User: How does a binder grip a helical surface where greasy methionine, valine and leucine side chains lie among acids and other polar groups? The target is the ATP-dependent Clp protease adapter protein ClpS from Bacillota, and the binder is an 89-residue minibinder.

Target: MSQVKKEQSKKTGIKIKFKEPSLYDVIMLNDDFTTMDFVVAILTELFDKNQPEAVELMLKVHKEGQAAVARYPFDIAETKRRAAVERARAEGFPFQLRLDKV

Starting binder: EEEEPLDREERRELRELLREVRRRNPKREFREILRFLRSQGEKGYVEELEKSVEVLIRYLPEREARQLRRVLRFLRRVRRRRRRRRRRQ

Computed backbone of the complex, before any changes:
């Protein structure tokens, strides 16, 4: 009748750790060509900012050359970084994001 | 505290004001800020736009900030009119 059993719950000697994943800051870099409309759209649509928050971050990036705009585990941070850069290149902007391990 | 976009006449007034402000300052960065404000005024919410202008005023040199205070006063006038309308309902 039943032929195959899937062994589950094999414990490991390490006990898959339930500690917090490593976090990464998403760092936005300044450039002279990407428009304010694009930056605000990216920050509001991909990085969960409201419009005034996005404007403030954009001004910080302009003044300081860069700023951290968000913090996520690696997979989420990299997915959002890639999506943002792809949208920028589609519009011809040199917009850049970097991930820094926290 | 219902957010509403600018109506057609309010958008026209904003465009005229931003054009006047732009004429007074030829700097590319400031013109880009004004272009952004015009774009957001065509589609955005009045309260969010007002808050964005407040942020810009804090971060810009006094010459540019003074001009943006004219824009802020306009937006506050729009919000006062909407509060009056709500009280009468």

Advisor: It has to cover the nonpolar atoms without stranding polar groups away from water or a partner. All structures and outcomes here are computed, not measured.

The binder's second helix lies against the target's Met36, Asp37 and Val40, and its third against the target's Gln51, Pro52, Val55, Glu56 and Leu59. Mutations are always in the binder, made on the best design so far, called the reference.

User: Weaker or stronger: valine in place of Ile33, threonine in place of Glu48 and tyrosine in place of Lys51?

Advisor: Much weaker, by prediction. In the reference, Ile33 rests on the target's Met36, while Glu48 and Lys51 cover its Pro52. The variant has no reliable placement, so the contacts cannot show which mutation is responsible.

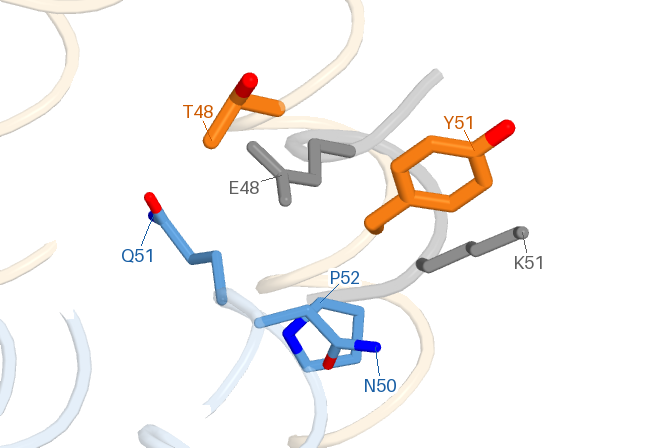
Threonine in place of Glu48 and tyrosine in place of Lys51, old side chains gray and new orange, with target Asn50, Gln51 and Pro52 in blue. The close-ups each come from a single predicted structure, whose polar contacts are dashed; some don't hold up in repeat predictions, and the text doesn't count them.

User: With leucine in place of Glu32 and histidine in place of Ser52, is binding tighter or looser?

Advisor: Far looser, as modelled. Glu32 only grazes the target's Met36, whereas Ser52 hydrogen-bonds to its Gln51. A ring may be too bulky for the serine's spot, but no trustworthy complex emerges to confirm that.

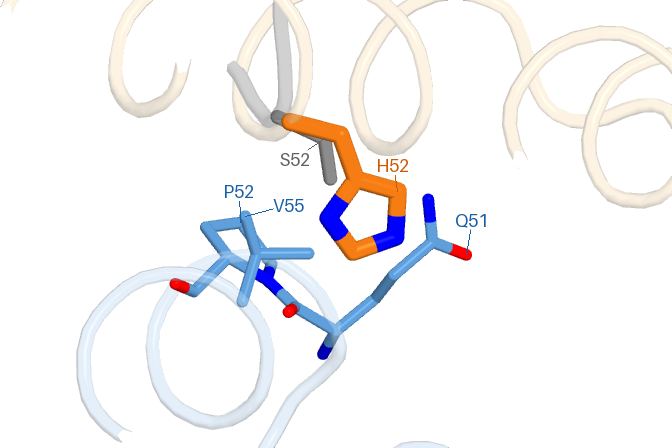
Histidine in place of Ser52, overlaid on the reference pose near target Gln51, Pro52 and Val55.

User: Is isoleucine in place of Glu29, with leucine in place of Val55, a gain or a loss?

Advisor: A large predicted loss. Ile29 meets the target's His62 more fully, and binder Arg28 gains a hydrogen bond to the backbone of target Asp32. Position 55, however, leaves the target's Val55 and Glu56 for its Pro52, perhaps seating the third helix less well.

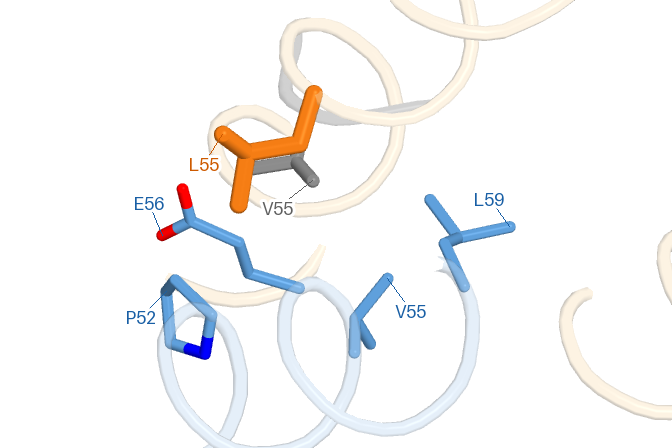
Leucine in place of binder Val55, beside target Pro52, Val55, Glu56 and Leu59.

User: Should we expect improvement from asparagine in place of both Glu29 and Val55, plus phenylalanine in place of Ser52?

Advisor: No, expect a steep decline. Phenylalanine cannot make serine's hydrogen bond to target Gln51, and asparagine puts a polar amide where the binder meets target Val55. Either could hurt, though the new arrangement is uncertain.

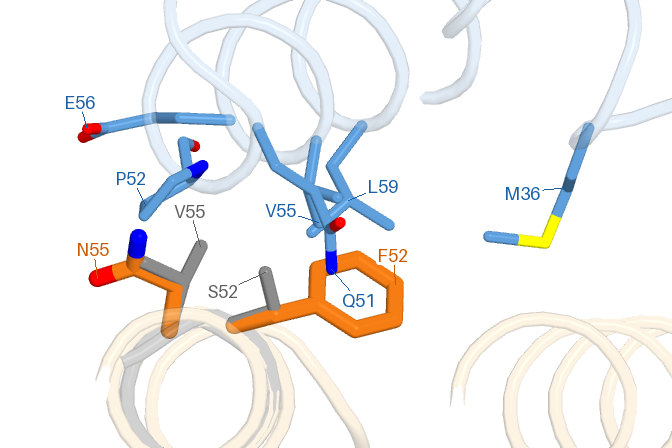
Phenylalanine in place of Ser52 and asparagine in place of Val55, overlaid on the reference pose near target Gln51, Val55 and Glu56.

User: Weaker or stronger: leucine in place of Glu32, glutamine in place of Glu48 and asparagine in place of Ser52?

Advisor: Predicted to be far weaker. Glu48 and Ser52 both engage the target's Gln51, so changing them together may disturb that anchor. Without a dependable pose, this remains an inference.

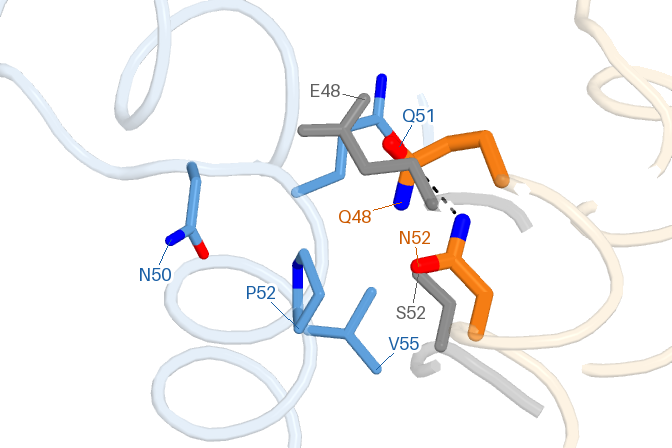
Asparagine in place of Ser52 and glutamine in place of Glu48, around target Gln51 and Pro52.

User: Is binding tighter or looser with asparagine in place of both Leu56 and Arg58, and serine in place of Tyr59?

Advisor: Much looser, the prediction says. Leu56 and Tyr59 cover the target's Leu59, and Arg58 forms a salt bridge with its Glu56. Short polar side chains plausibly give up that cover, and the variant finds no convincing position.

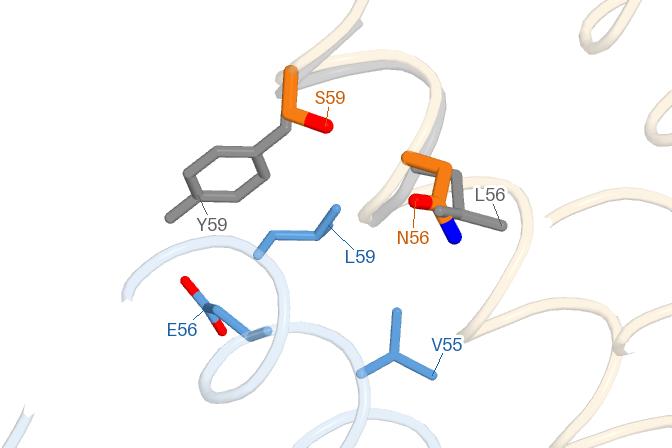
Serine in place of Tyr59 and asparagine in place of Leu56, overlaid on the reference pose by target Val55, Glu56 and Leu59.

User: Gain or loss: leucine in place of Ile33 and glutamine in place of Glu48?

Advisor: A computed loss. Leu33 still meets the target's Met36, but Gln48 only brushes its Gln51 and Pro52, where glutamate sits closely. Either that loosening or leucine's different branching could be responsible.

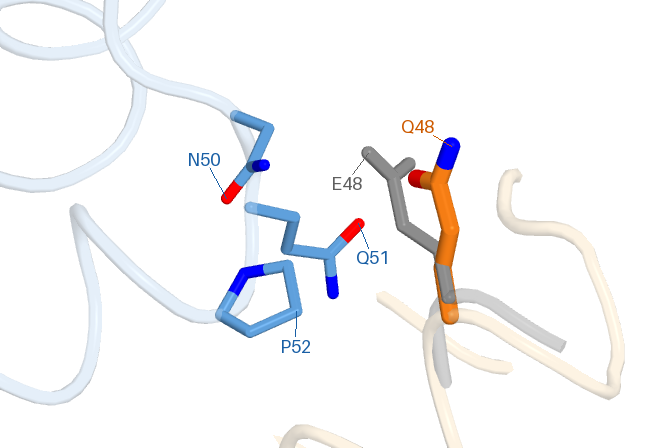
Glutamine in place of Glu48, near target Asn50, Gln51 and Pro52.

User: Would isoleucine in place of Leu56 and asparagine in place of Arg58 improve the binder?

Advisor: Yes, improvement is expected, and this design becomes the reference. Ile56 keeps the target's Val55 but leaves its Leu59, and binder Val55 picks up target Pro52. The salt bridge from Arg58 and the hydrogen bond from binder Tyr59, both to target Glu56, disappear. Exposed polar pairs often contribute little, but these contacts do not really explain the gain.

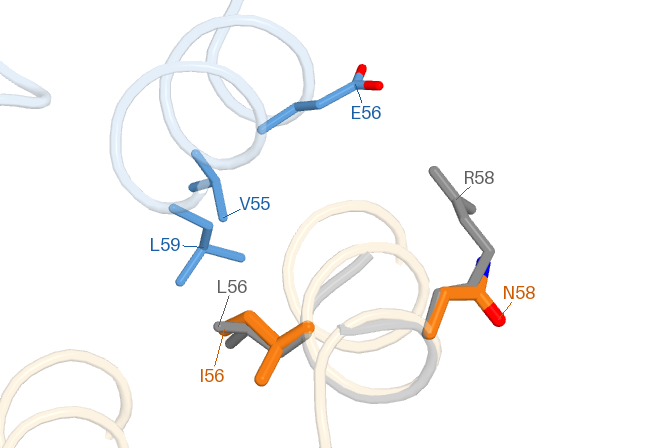
Isoleucine in place of Leu56 and asparagine in place of Arg58, with target Val55, Glu56 and Leu59.

User: Weaker or stronger: isoleucine in place of Glu32 and histidine in place of Gln40?

Advisor: Far weaker, as computed. In this reference, Glu32 leans on the target's Met36 and Gln40 hydrogen-bonds to its Asp37 and Gln51. A stiff ring may fit poorly between those two, though no secure pose shows it.

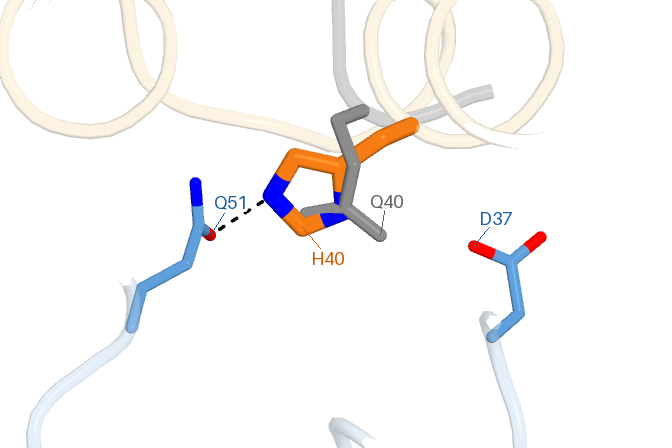
Histidine in place of Gln40, with target Asp37 and Gln51.

User: Tighter or looser with arginine in place of both Glu29 and Ile33, and valine in place of Ile56?

Advisor: Predicted binding is much looser. Glu29 hydrogen-bonds to the target's His62, Ile33 covers its Met36, and Ile56 touches its Val55. The variant's placement is unresolved, but a charge against methionine and a smaller side chain at 56 could both be costly.

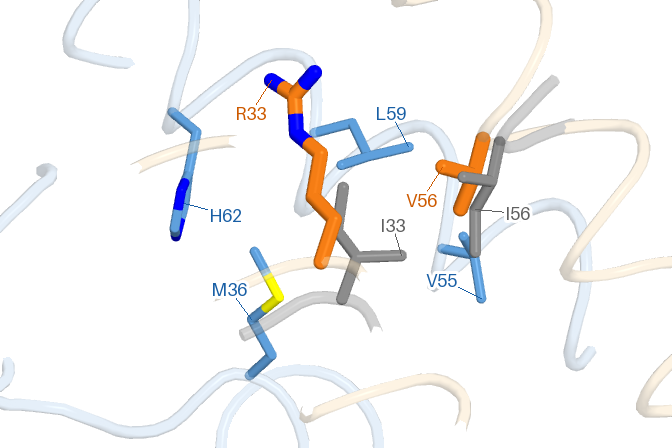
Arginine in place of Ile33 and valine in place of Ile56, near target Met36, Val55, Leu59 and His62.

User: Is lysine in place of both Glu29 and Gln40 a gain or a loss?

Advisor: A loss, in the model. Lys40 forms a salt bridge with the target's Asp37 but lacks the hydrogen bond to its Gln51. Lys29 touches target His62 without bonding to it, and binder Val55 slips off target Pro52. The new charge pair apparently fails to compensate.

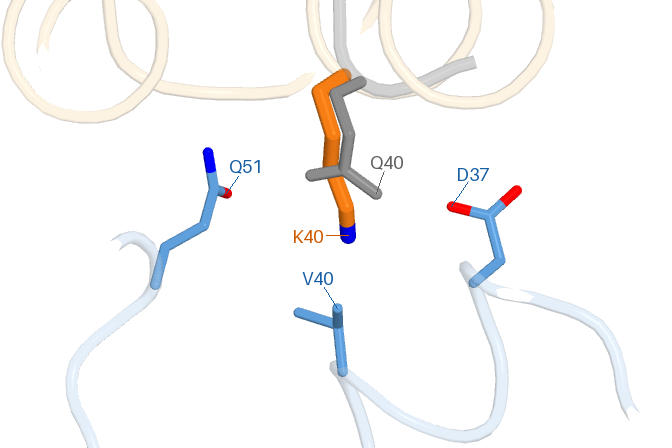
Lysine in place of Gln40, beside target Asp37, Val40 and Gln51.

User: Should tyrosine in place of Phe36, valine in place of Leu49 and phenylalanine in place of Ile56 help?

Advisor: No, a decline is expected. Tyr36 keeps the ring's contacts and adds a hydrogen bond to target Gln51, while Phe56 extends to target Met58 and Leu59. Position 49 has no lasting target contact either way. The added contacts don't account for the result; crowding or poorer packing within the binder might.

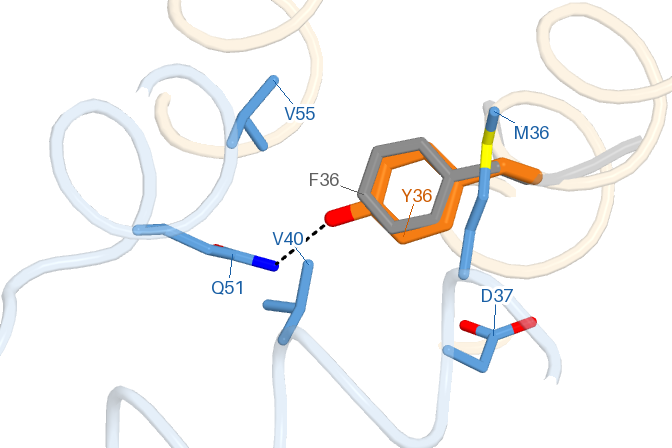
Tyrosine in place of Phe36, among target Met36, Asp37, Val40, Gln51 and Val55.

User: Weaker or stronger: methionine in place of Ser39, asparagine in place of Glu48 and tyrosine in place of Ser52?

Advisor: Much weaker in prediction. Met39 forfeits serine's hydrogen bond to target Asp37. Asn48 and Tyr52 still engage target Gln51, but binder Gln40 loses its hydrogen bond there, possibly displaced by the large ring.

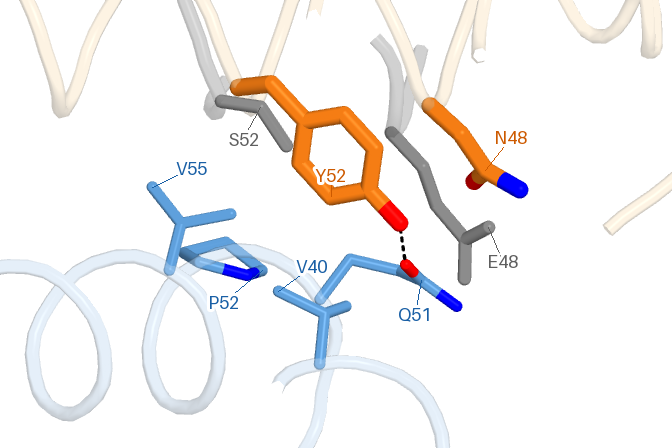
Tyrosine in place of Ser52 and asparagine in place of Glu48, near target Gln51, Pro52 and Val55.

User: Does threonine in place of Glu29, with asparagine in place of Lys51, tighten or loosen binding?

Advisor: It loosens modelled binding. Thr29 retains the hydrogen bond to target His62, and Asn51 still rests on target Pro52. The contacts leave this unexplained, although both mutations remove a charge.

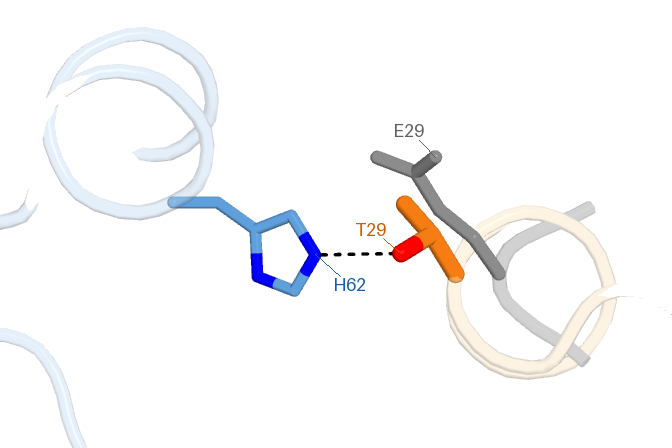
Threonine in place of Glu29, next to target His62.

User: Gain or loss: glutamine in place of Glu48 and arginine in place of Lys51?

Advisor: Neither; the prediction is a wash, and the reference stays. The new side chains lie against the target's Gln51 and Pro52 as the old ones do, suggesting that position 48 can manage without its charge.

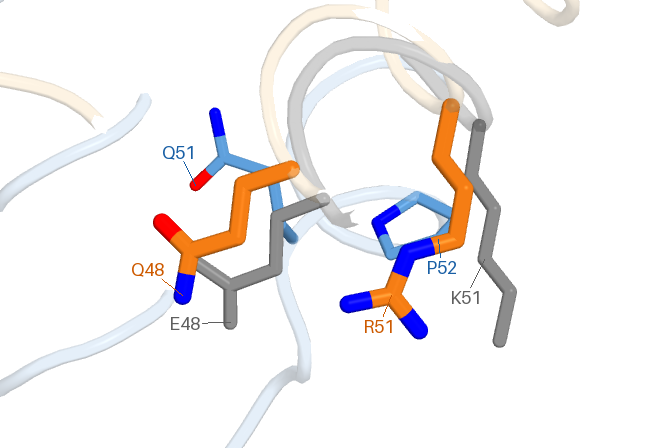
Arginine in place of Lys51 and glutamine in place of Glu48, with target Gln51 and Pro52.

User: Should we expect better from asparagine in place of Ser52 and phenylalanine in place of Tyr59?

Advisor: No, expect a decline. Asn52 keeps the hydrogen bond to target Gln51, but binder Gln40 loses its own, and binder Lys51 leaves target Pro52. Phe59 stays on the target's Leu59 while trading its Lys63 for Glu56. Even modest growth at 52 may unsettle the neighbours.

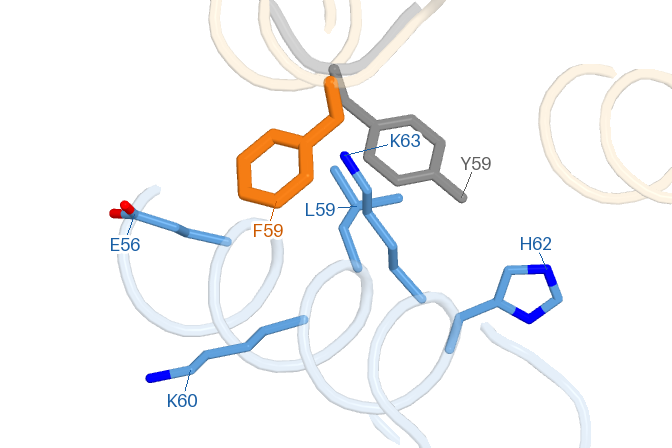
Phenylalanine in place of Tyr59, near target Glu56, Leu59 and Lys63.

User: Weaker or stronger: leucine in place of Gln40 and isoleucine in place of Glu50?

Advisor: Stronger, by prediction, so both mutations carry forward. Leu40 gives up hydrogen bonds to the target's Asp37 and Gln51 and lies against the latter instead, while binder Val55 leaves target Pro52. Position 50 makes no persistent target contact before or after. Leucine may be cheaper to bury than an amide, or Ile50 may help the binder's fold.

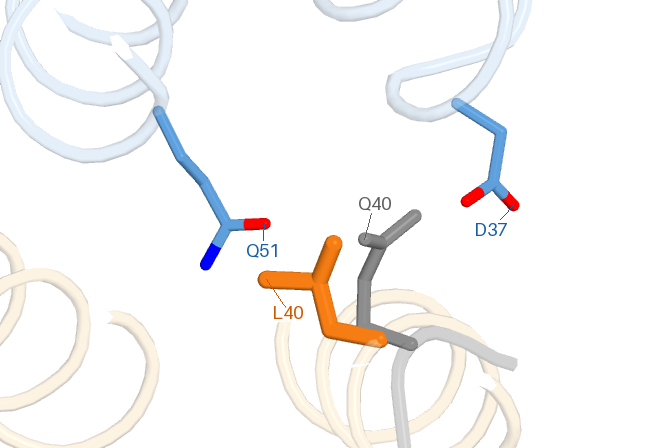
Leucine in place of Gln40, beside target Asp37 and Gln51.

User: Tighter or looser with leucine in place of Phe36, alanine in place of Gly44 and phenylalanine in place of Tyr59?

Advisor: Tighter, as modelled, making this the new reference. Leu36 holds the target's Met36, Asp37 and Val40 but releases its Val55 and Met58. Ala44, in a loop, skims target Gln51, and Phe59 adds target Lys63 to its contacts with Glu56 and Leu59. A smaller residue at 36 or a stiffer loop might seat the helices better, but no mutation is isolated.

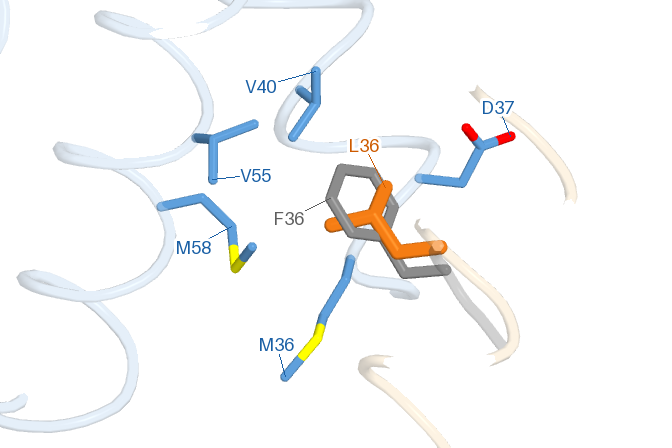
Leucine in place of Phe36, among target Met36, Asp37, Val40, Val55 and Met58.

User: Is alanine in place of Val21, with aspartate in place of Glu48, a gain or a loss?

Advisor: Seemingly neither in the prediction, so the reference stands. Position 21, on the first helix, has no regular target contact. Asp48 preserves the backbone hydrogen bond with target Gln51 and also touches target Pro52; such a bond plausibly tolerates a shorter side chain.

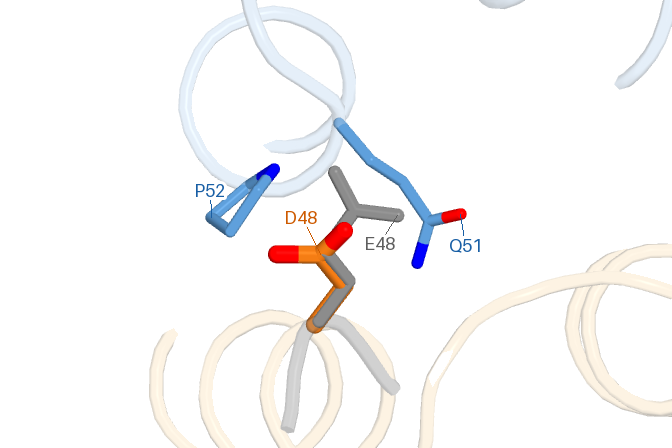
Aspartate in place of Glu48, with target Gln51 and Pro52.

User: Which design is best overall?

Advisor: The one carrying Leu36, Leu40, Ala44, Ile50, Ile56, Asn58 and Phe59. It is predicted to bind far better than the start, with a confidently modelled interface.

Final binder: EEEEPLDREERRELRELLREVRRRNPKREFREILRLLRSLGEKAYVEELIKSVEVIINFLPEREARQLRRVLRFLRRVRRRRRRRRRRQ

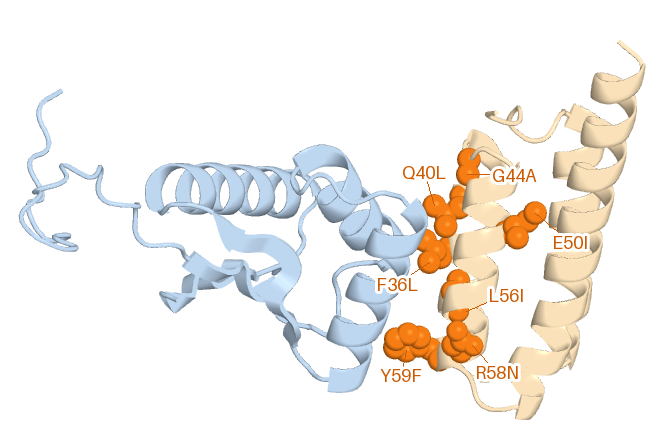
The whole final complex, target pale blue and binder pale orange, with side chains that differ from the start as orange spheres.

User: What does this target want from a binder?

Advisor: The predictions favor nonpolar side chains along two helices. On one, binder Ile33, Leu36 and Leu40 cover the target's Met36, Val40 and Gln51. On the other, binder Val55, Ile56 and Phe59 cover the target's Val55, Glu56 and Leu59.

They also favor keeping particular polar partners: Glu29 for the target's His62 and Lys63, Ser39 for its Asp37, and the small Ser52 for its Gln51. Binder position 48 can accept glutamine or aspartate in some settings, and the salt bridge from position 58 appears dispensable.

Because the mutations come in groups, these preferences are inferences. The predictions argue against enlarging the binder's Ser52, replacing its Glu29 or Ile33, or putting short polar residues on the nonpolar face of its third helix.